Exploring a minibinder for a HicA family toxin

The surface this binder covers runs across several strands, a loop and an adjoining helix of its target, a HicA family addiction module toxin from Micrococcaceae. The binder has 94 residues and meets this surface with its first two helices. Nothing here comes from an experiment: structures and binding outcomes alike are computed.

Target sequence: MKTTKTKEVTKFLTAQGWSVIRSQGPHDVWAPPDGSKVFALPRHKETSPGIIRQLSKIFPQIPRSWK

Starting binder sequence: SSEEEEEEELIEEAEELLDKIGDLLGELLKSGGVDESIINTFLELSAKYEKLAAKVENGEISDEEVEDLKELVKQFKSFAADLEKEIEKRKKKQ

Backbone model:
């Protein structure tokens, strides 16, 4: 997994129907419309490979360029 | 090496627990909401994971930081257990 621009991650999450349900400190908490899960996304300009790996467990089809 | 295997196993365990915590928090949100203190704890633990995971991935983790990672896994387990107990309490209060 590669370091990815956070704007790409937020675009992807929004396209999946997810939204920010809480913002606290340097993090946003994202969730789907049905509230089945929450996910913490730091507001850094770049998203670390560890976070991309967590996203790959939630979404089977993350962009190939993130891998 | 056995040291690199331990670090990778700790990271995998932390990631599994973090994924489980995300599911548990989702369940709590649907059943009555989640206090700010619970969200703060989730975000604090997530931030600690991100920093330590980056160091493992870069091969820059110190022995002291490996101990921090072991402690973080314990904190994840304790947090998940607390969330499970809260979920069970809510199911019994009907």
């Amino acid at each position: 997994m590669k370091t990815t621009k956070t704007k790409e991650v937020t675009k992807f999450l929004t396209a999946q129907g997810w939204s920010v349900i809480r913002s606290q400190g340097p993090h946003d908490v994202w969730a789907p419309p049905d509230g089945s899960k929450v996910f913490a996304l730091p507001r850094h300009k770049e998203t670390s490979p560890g976070i991309i790996r967590q996203l790959s467990k939630i979404f089977p089809q993350i962009p190939r360029s993130w891998k | 090496s056995s040291e690199e295997e331990e670090e990778e196993e700790l990271i995998e365990e932390a990631e599994e627990l973090l994924d489980k915590i995300g599911d548990l928090l989702g369940e709590l949100l649907k059943s009555g909401g989640v206090d700010e203190s619970i969200i703060n704890t989730f975000l604090e633990l997530s931030a600690k994971y991100e920093k330590l995971a980056a160091k493992v991935e870069n091969g820059e983790i110190s022995d002291e930081e490996v101990e921090d990672l072991k402690e973080l896994v314990k904190q994840f387990k304790s947090f998940a257990a607390d969330l499970e107990k809260e979920i069970e309490k809510r199911k019994k209060k009907q």

Every mutation is in the binder. Each mutant is built on and compared with the baseline, the best design so far, which changes only when a mutant is adopted.

Would E57->T likely compromise the hold of the binder on the target?

Prediction: Unlikely; the hold probably stays the same. Binder E57, in the second helix, forms a salt bridge with target R53. The short, neutral threonine only grazes target P49, so that bridge appears dispensable.

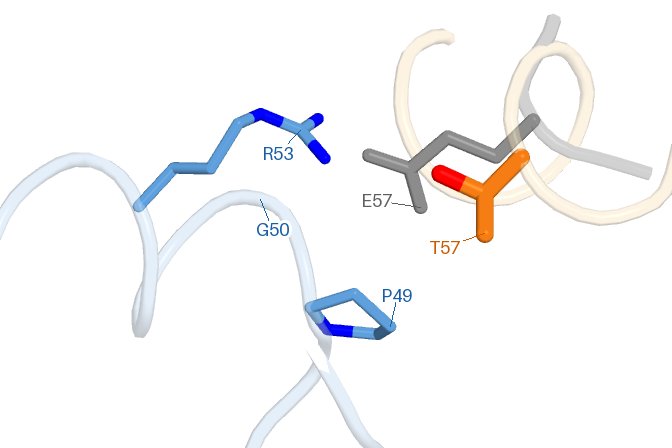
E57->T near target P49, G50 and R53, with the old side chain gray, the new one orange and target residues blue. The close-ups each come from a single predicted structure, whose polar contacts are dashed; the discussion ignores those that don't recur across predictions.

Does L18->D sacrifice binding strength?

Prediction: Yes, strength is sacrificed. Binder L18, in the first helix, rests against target Q54. Aspartate hydrogen-bonds to that residue instead, which probably does not repay losing nonpolar contact and partly burying a charge.

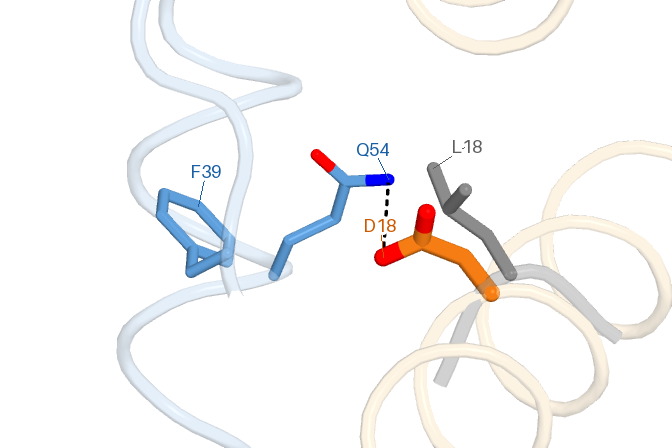
L18->D near target F39 and Q54.

Is the A47->V mutant a gain or a loss for binding?

Prediction: Seemingly neither; a wash. Binder A47, in the second helix, hardly reaches target H27. The larger valine makes fuller contact, so there seems to be room here but little reward for filling it.

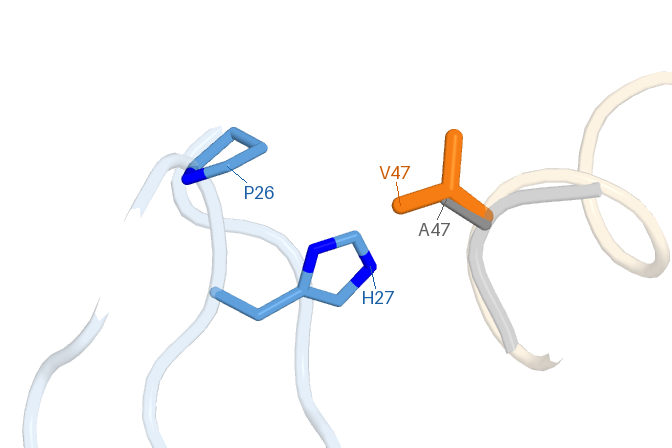
A47->V near target P26 and H27.

Would L43->S likely weaken the binder's hold?

Prediction: Yes, it likely would. Binder L43, in the second helix, lies across target Q24, H27 and V29. Serine offers only a backbone hydrogen bond to H27 and is presumably too small and polar to cover this patch of strand.

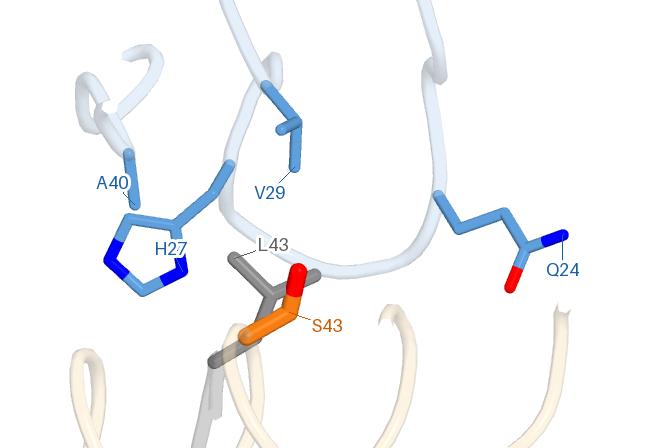
L43->S near target Q24, H27, V29 and A40.

Does G22->E + E57->D cost binding strength?

Prediction: No, strength improves greatly, and this mutant becomes the baseline. Binder G22, in the first helix, shares a backbone hydrogen bond with target V38. Glutamate keeps it, leans against V38 and adds a salt bridge to target K37. Binder D57 retains the bridge to target R53, while binder Y49 gains contact with target G50 and Q54. Giving position 22 a side chain that complements the basic loop is the likelier cause, though neither mutation is tested alone.

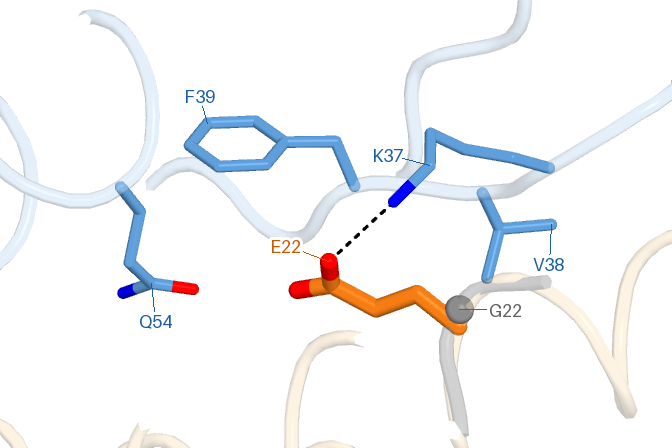
G22->E near target K37, V38, F39 and Q54.

Would you call N40->K a gain or a loss for binding?

Prediction: Seemingly a loss. Binder N40, in the second helix, hydrogen-bonds to target Q24, which lysine only skims. Binder I39 also loses touch with Q24, and the two losses together may explain the decline.

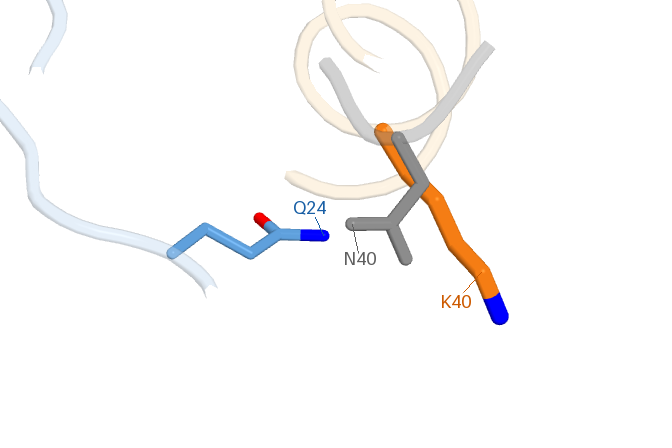
N40->K near target Q24.

Would K30->R + L43->T likely compromise the hold?

Prediction: Yes, likely compromising it. At the end of the binder's first helix, arginine keeps the lysine's contact with target G35 and adds a hydrogen bond to its backbone. Threonine at 43 reaches target H27 but, unlike leucine, misses target Q24. The serine result casts suspicion on this shorter side chain.

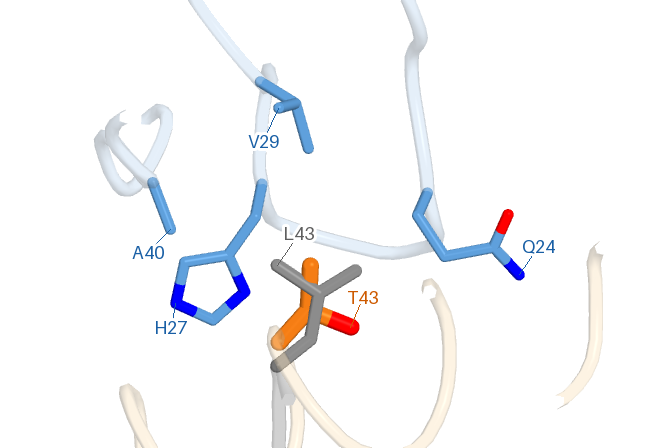
L43->T near target Q24, H27, V29 and A40.

Does L25->D give up binding strength?

Prediction: Yes, a great deal. Binder L25, in the first helix, sits against target V38. With aspartate, no reliable bound arrangement emerges, so its contacts are unknown. A charge is plausibly a poor partner for the nonpolar valine.

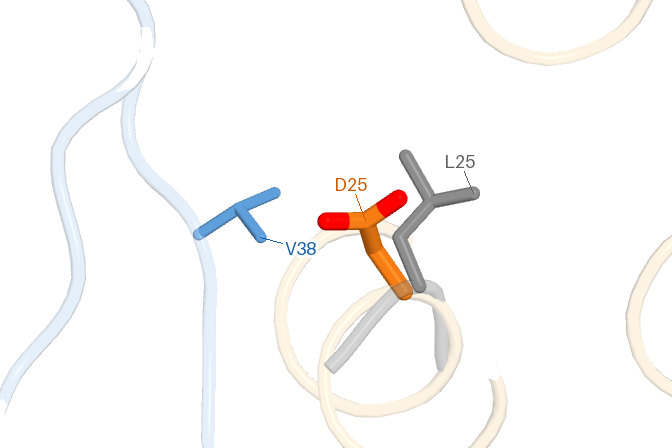
L25->D, laid onto the earlier design's pose, near target V38.

Is Y49->Q + E50->N a gain or a loss for binding, in your view?

Prediction: Seemingly a loss. In the second helix, binder Y49 contacts target G50 and Q54 and hydrogen-bonds to the G50 backbone; glutamine merely brushes Q54. Binder E50 hydrogen-bonds to target S48 and touches target I51; asparagine lies against target G50 and I51 but loses S48. Both replacements are shorter and drop a hydrogen bond, so either could be responsible.

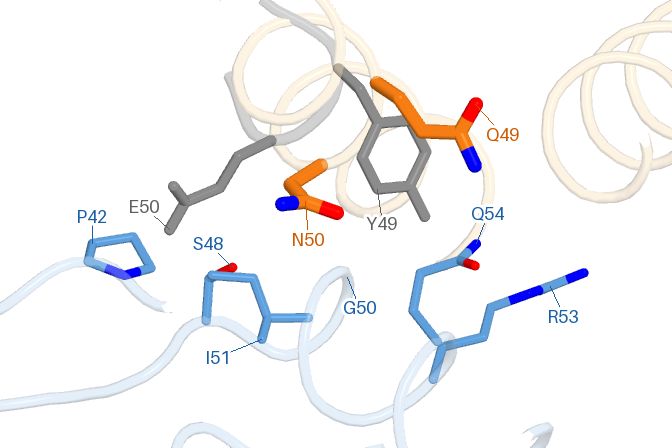
Y49->Q + E50->N near target S48, G50, I51 and Q54.

Would L43->I + A53->Y likely loosen the binder's hold?

Prediction: Yes, probably by a lot. Isoleucine keeps the leucine's contacts with target Q24 and H27 and adds target V29. Binder A53, in the second helix, scarcely meets target R53, whereas tyrosine presses against it and target G50. Binder Y49 loses G50 and binder L18 loses target Q54, suggesting that the new ring crowds the interface, though isoleucine may share the blame.

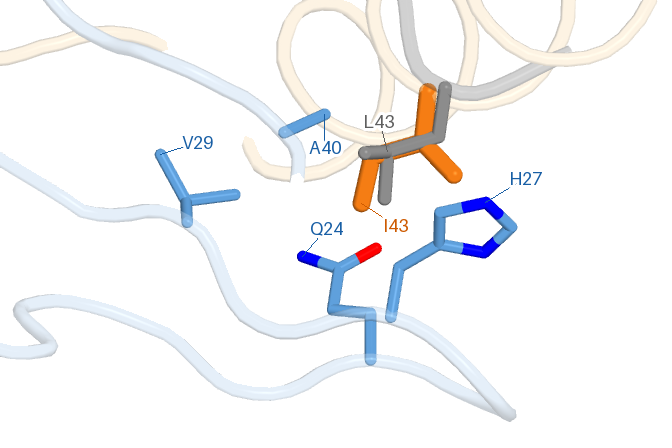
L43->I near target Q24, H27, V29 and A40.

Does V34->L sacrifice binding strength?

Prediction: No, strength improves, and this mutant becomes the baseline. Binder V34, in the loop after the first helix, has no lasting target contact. With leucine, the backbone there hydrogen-bonds to target R22, binder L29 meets target I21, and binder E22 settles against target K37. The benefit may come from reseating the loop.

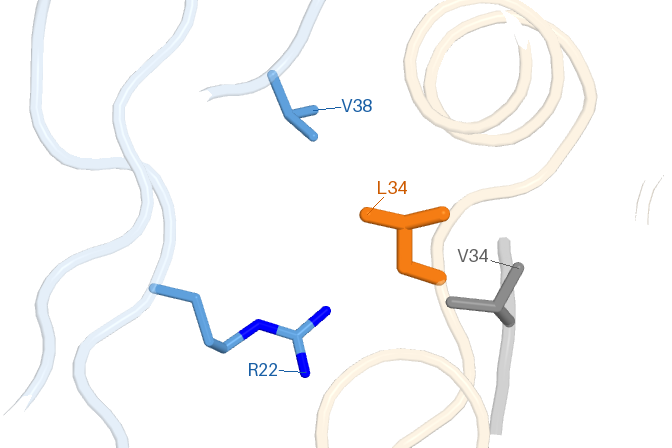
V34->L near target R22 and V38.

Does N40->K + S46->V amount to a gain or a loss for binding?

Prediction: Seemingly neither. Lysine again gives up the hydrogen bond to target Q24. Binder S46, in the second helix, is almost out of reach of target A40, while valine fits against it. That nonpolar contact could offset a loss, or both mutations could matter little.

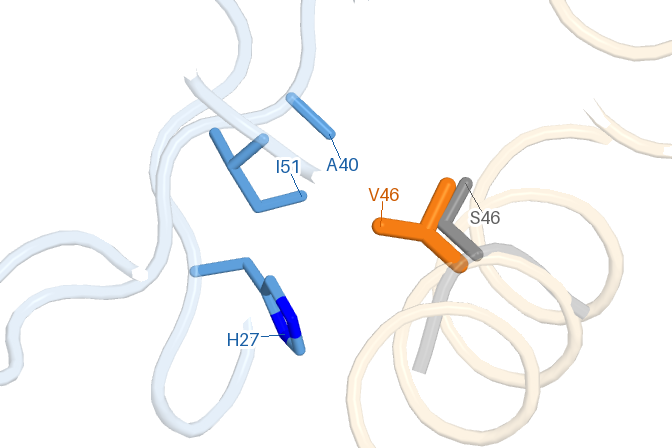
S46->V near target H27, A40 and I51.

Would K30->R alone likely compromise the hold?

Prediction: Unlikely; the hold probably stays the same. Arginine again adds a hydrogen bond to the backbone of target G35, to no evident benefit. This points further toward L43->T in the earlier pair, although the baseline has since changed.

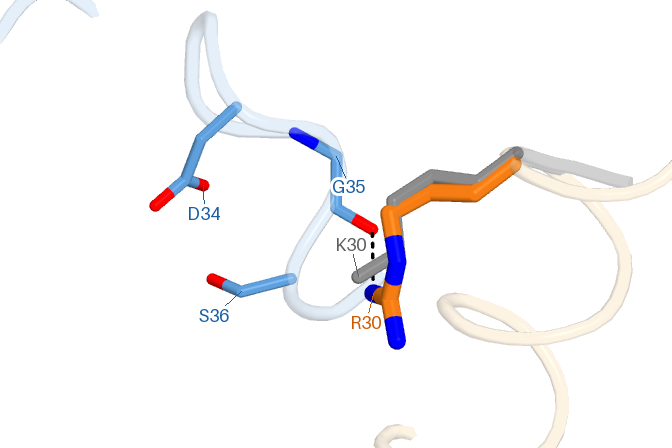
K30->R near target D34, G35 and S36.

Does E36->D + K92->A reduce binding strength?

Prediction: No, strength is preserved. Binder E36, early in the second helix, only grazes target Q24, while aspartate forms a salt bridge with target R22. Position 92, in the third helix, has no steady target contact either way. Water may compete for the new bridge, limiting its worth.

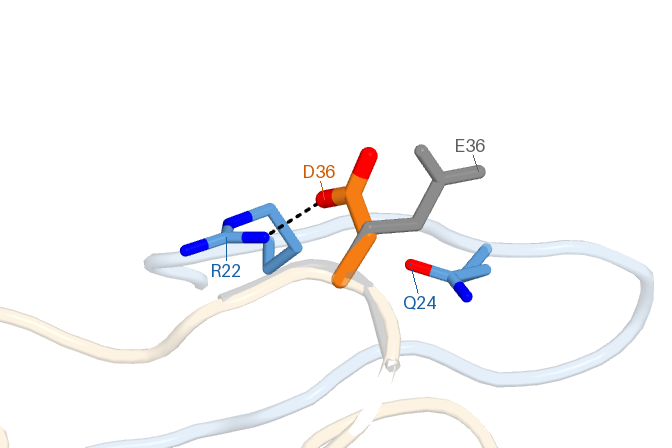
E36->D near target R22 and Q24.

Is N40->K alone a gain or a loss for binding on the current baseline?

Prediction: Seemingly a wash. The hydrogen bond to target Q24 disappears as before, but this time binder I39 loses no contact. The mutation's cost apparently depends on its surroundings, and S46->V probably had little to offset.

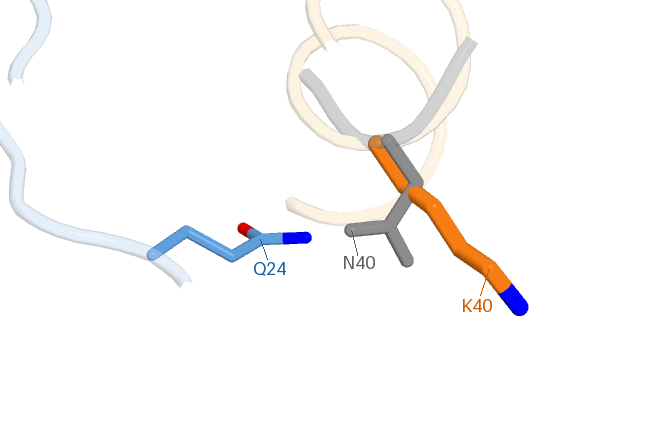
N40->K near target Q24.

Would F42->Y + Y49->R likely compromise the binder's hold?

Prediction: Unlikely; the hold would probably tighten, and this mutant becomes the baseline. Binder F42, in the second helix, covers target V38, F39 and A40. Tyrosine gives up F39 but hydrogen-bonds to the A40 backbone. Arginine at 49 keeps the hydrogen bond to the backbone of target G50, though it brings a like charge near target R53. In the first helix, binder E15, D19 and E22 gain contacts with target Q54, K57 and F39, respectively.

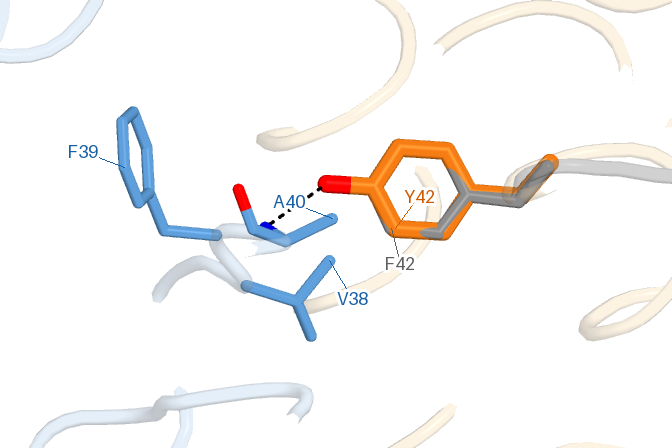
F42->Y near target V38, F39 and A40.

Does the reversal Y42->F sacrifice binding strength?

Prediction: No, strength is preserved. Phenylalanine still covers target V38 and A40, although the hydrogen bond goes and binder E22 leaves target F39. The hydroxyl thus seems optional, implicating Y49->R in the preceding gain for reasons its contacts do not make clear. The baseline keeps tyrosine.

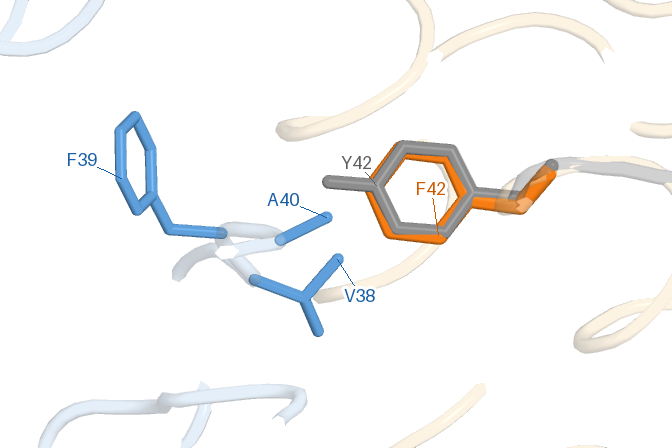
Y42->F near target V38, F39 and A40.

Would you judge D23->T + N40->K a gain or a loss for binding?

Prediction: Seemingly a loss. Binder D23, in the first helix, trades its salt bridge with target K37 for a neutral hydrogen bond, and lysine again forfeits the bond to target Q24. Binder L18, D19 and R49 also lose contacts along the target helix. Removing the acid is a plausible cause, but N40->K has varied too much to be excused.

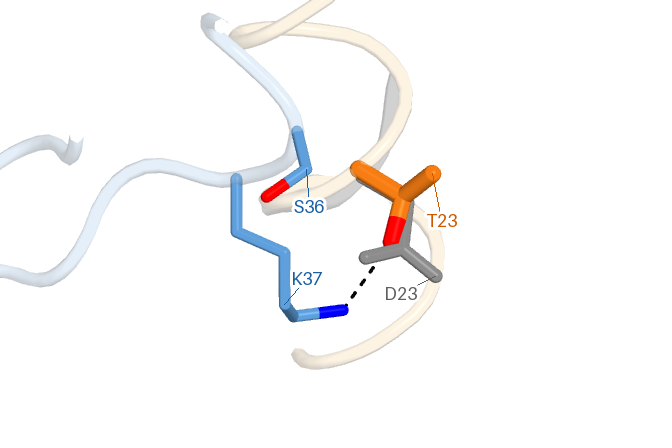
D23->T near target S36 and K37.

Would E22->F + K30->N likely weaken the hold?

Prediction: Yes, probably severely. Phenylalanine keeps the backbone bond to target V38 and the contact with target F39, but leaves target K37 for target Q54 and I58. Binder D19 loses its bonds to K37 as well. Asparagine at 30 stays against target G35 and adds hydrogen bonds to the backbone of target D34 and G35. The disruption around K37 seems the likelier cause, though the pair is not separated.

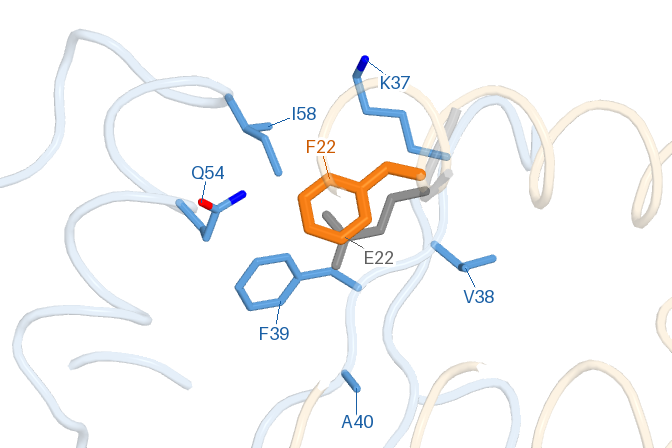
E22->F near target K37, V38, F39, Q54 and I58.

The best design overall carries G22->E + V34->L + F42->Y + Y49->R + E57->D and is predicted to bind far better than the start, with a confidently modelled interface.

Final binder sequence: SSEEEEEEELIEEAEELLDKIEDLLGELLKSGGLDESIINTYLELSAKREKLAAKVDNGEISDEEVEDLKELVKQFKSFAADLEKEIEKRKKKQ

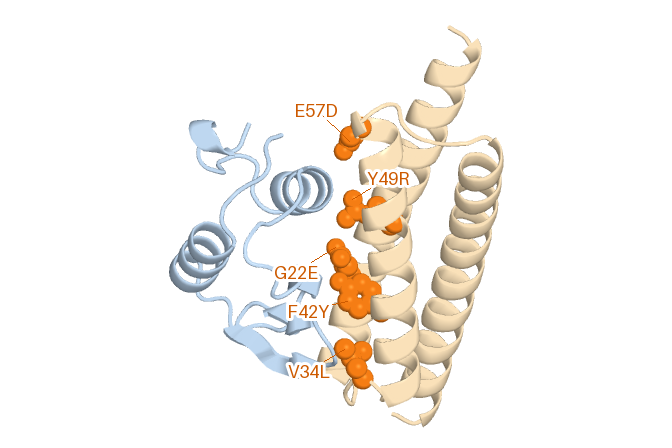
The final complex, with the target pale blue, the binder pale orange and side chains that differ from the start as orange spheres.

What does this target want from a binder? The predictions favor acidic side chains at binder positions 19, 22 and 23 around target K37, beside nonpolar cover for the target's strands: leucine at 25 against V38, phenylalanine or tyrosine at 42 over V38 and A40, and leucine at 43 against Q24 and H27. They also favor leucine at 18 against target Q54 and leucine in the loop at 34. Toward the target helix, they prefer arginine at 49, reaching the G50 backbone, with glutamate retained at 50.

Extra polar bonds from binder positions 30, 36 and 42 bring little predicted benefit. The predictions discourage aspartate at 18 or 25 and small polar residues at 43, and make lysine at 40 neutral at best. Less certainly, since these changes come in pairs, they also discourage bulky rings at 22 or 53, removing the acid at 23, and shortening 49 and 50 together.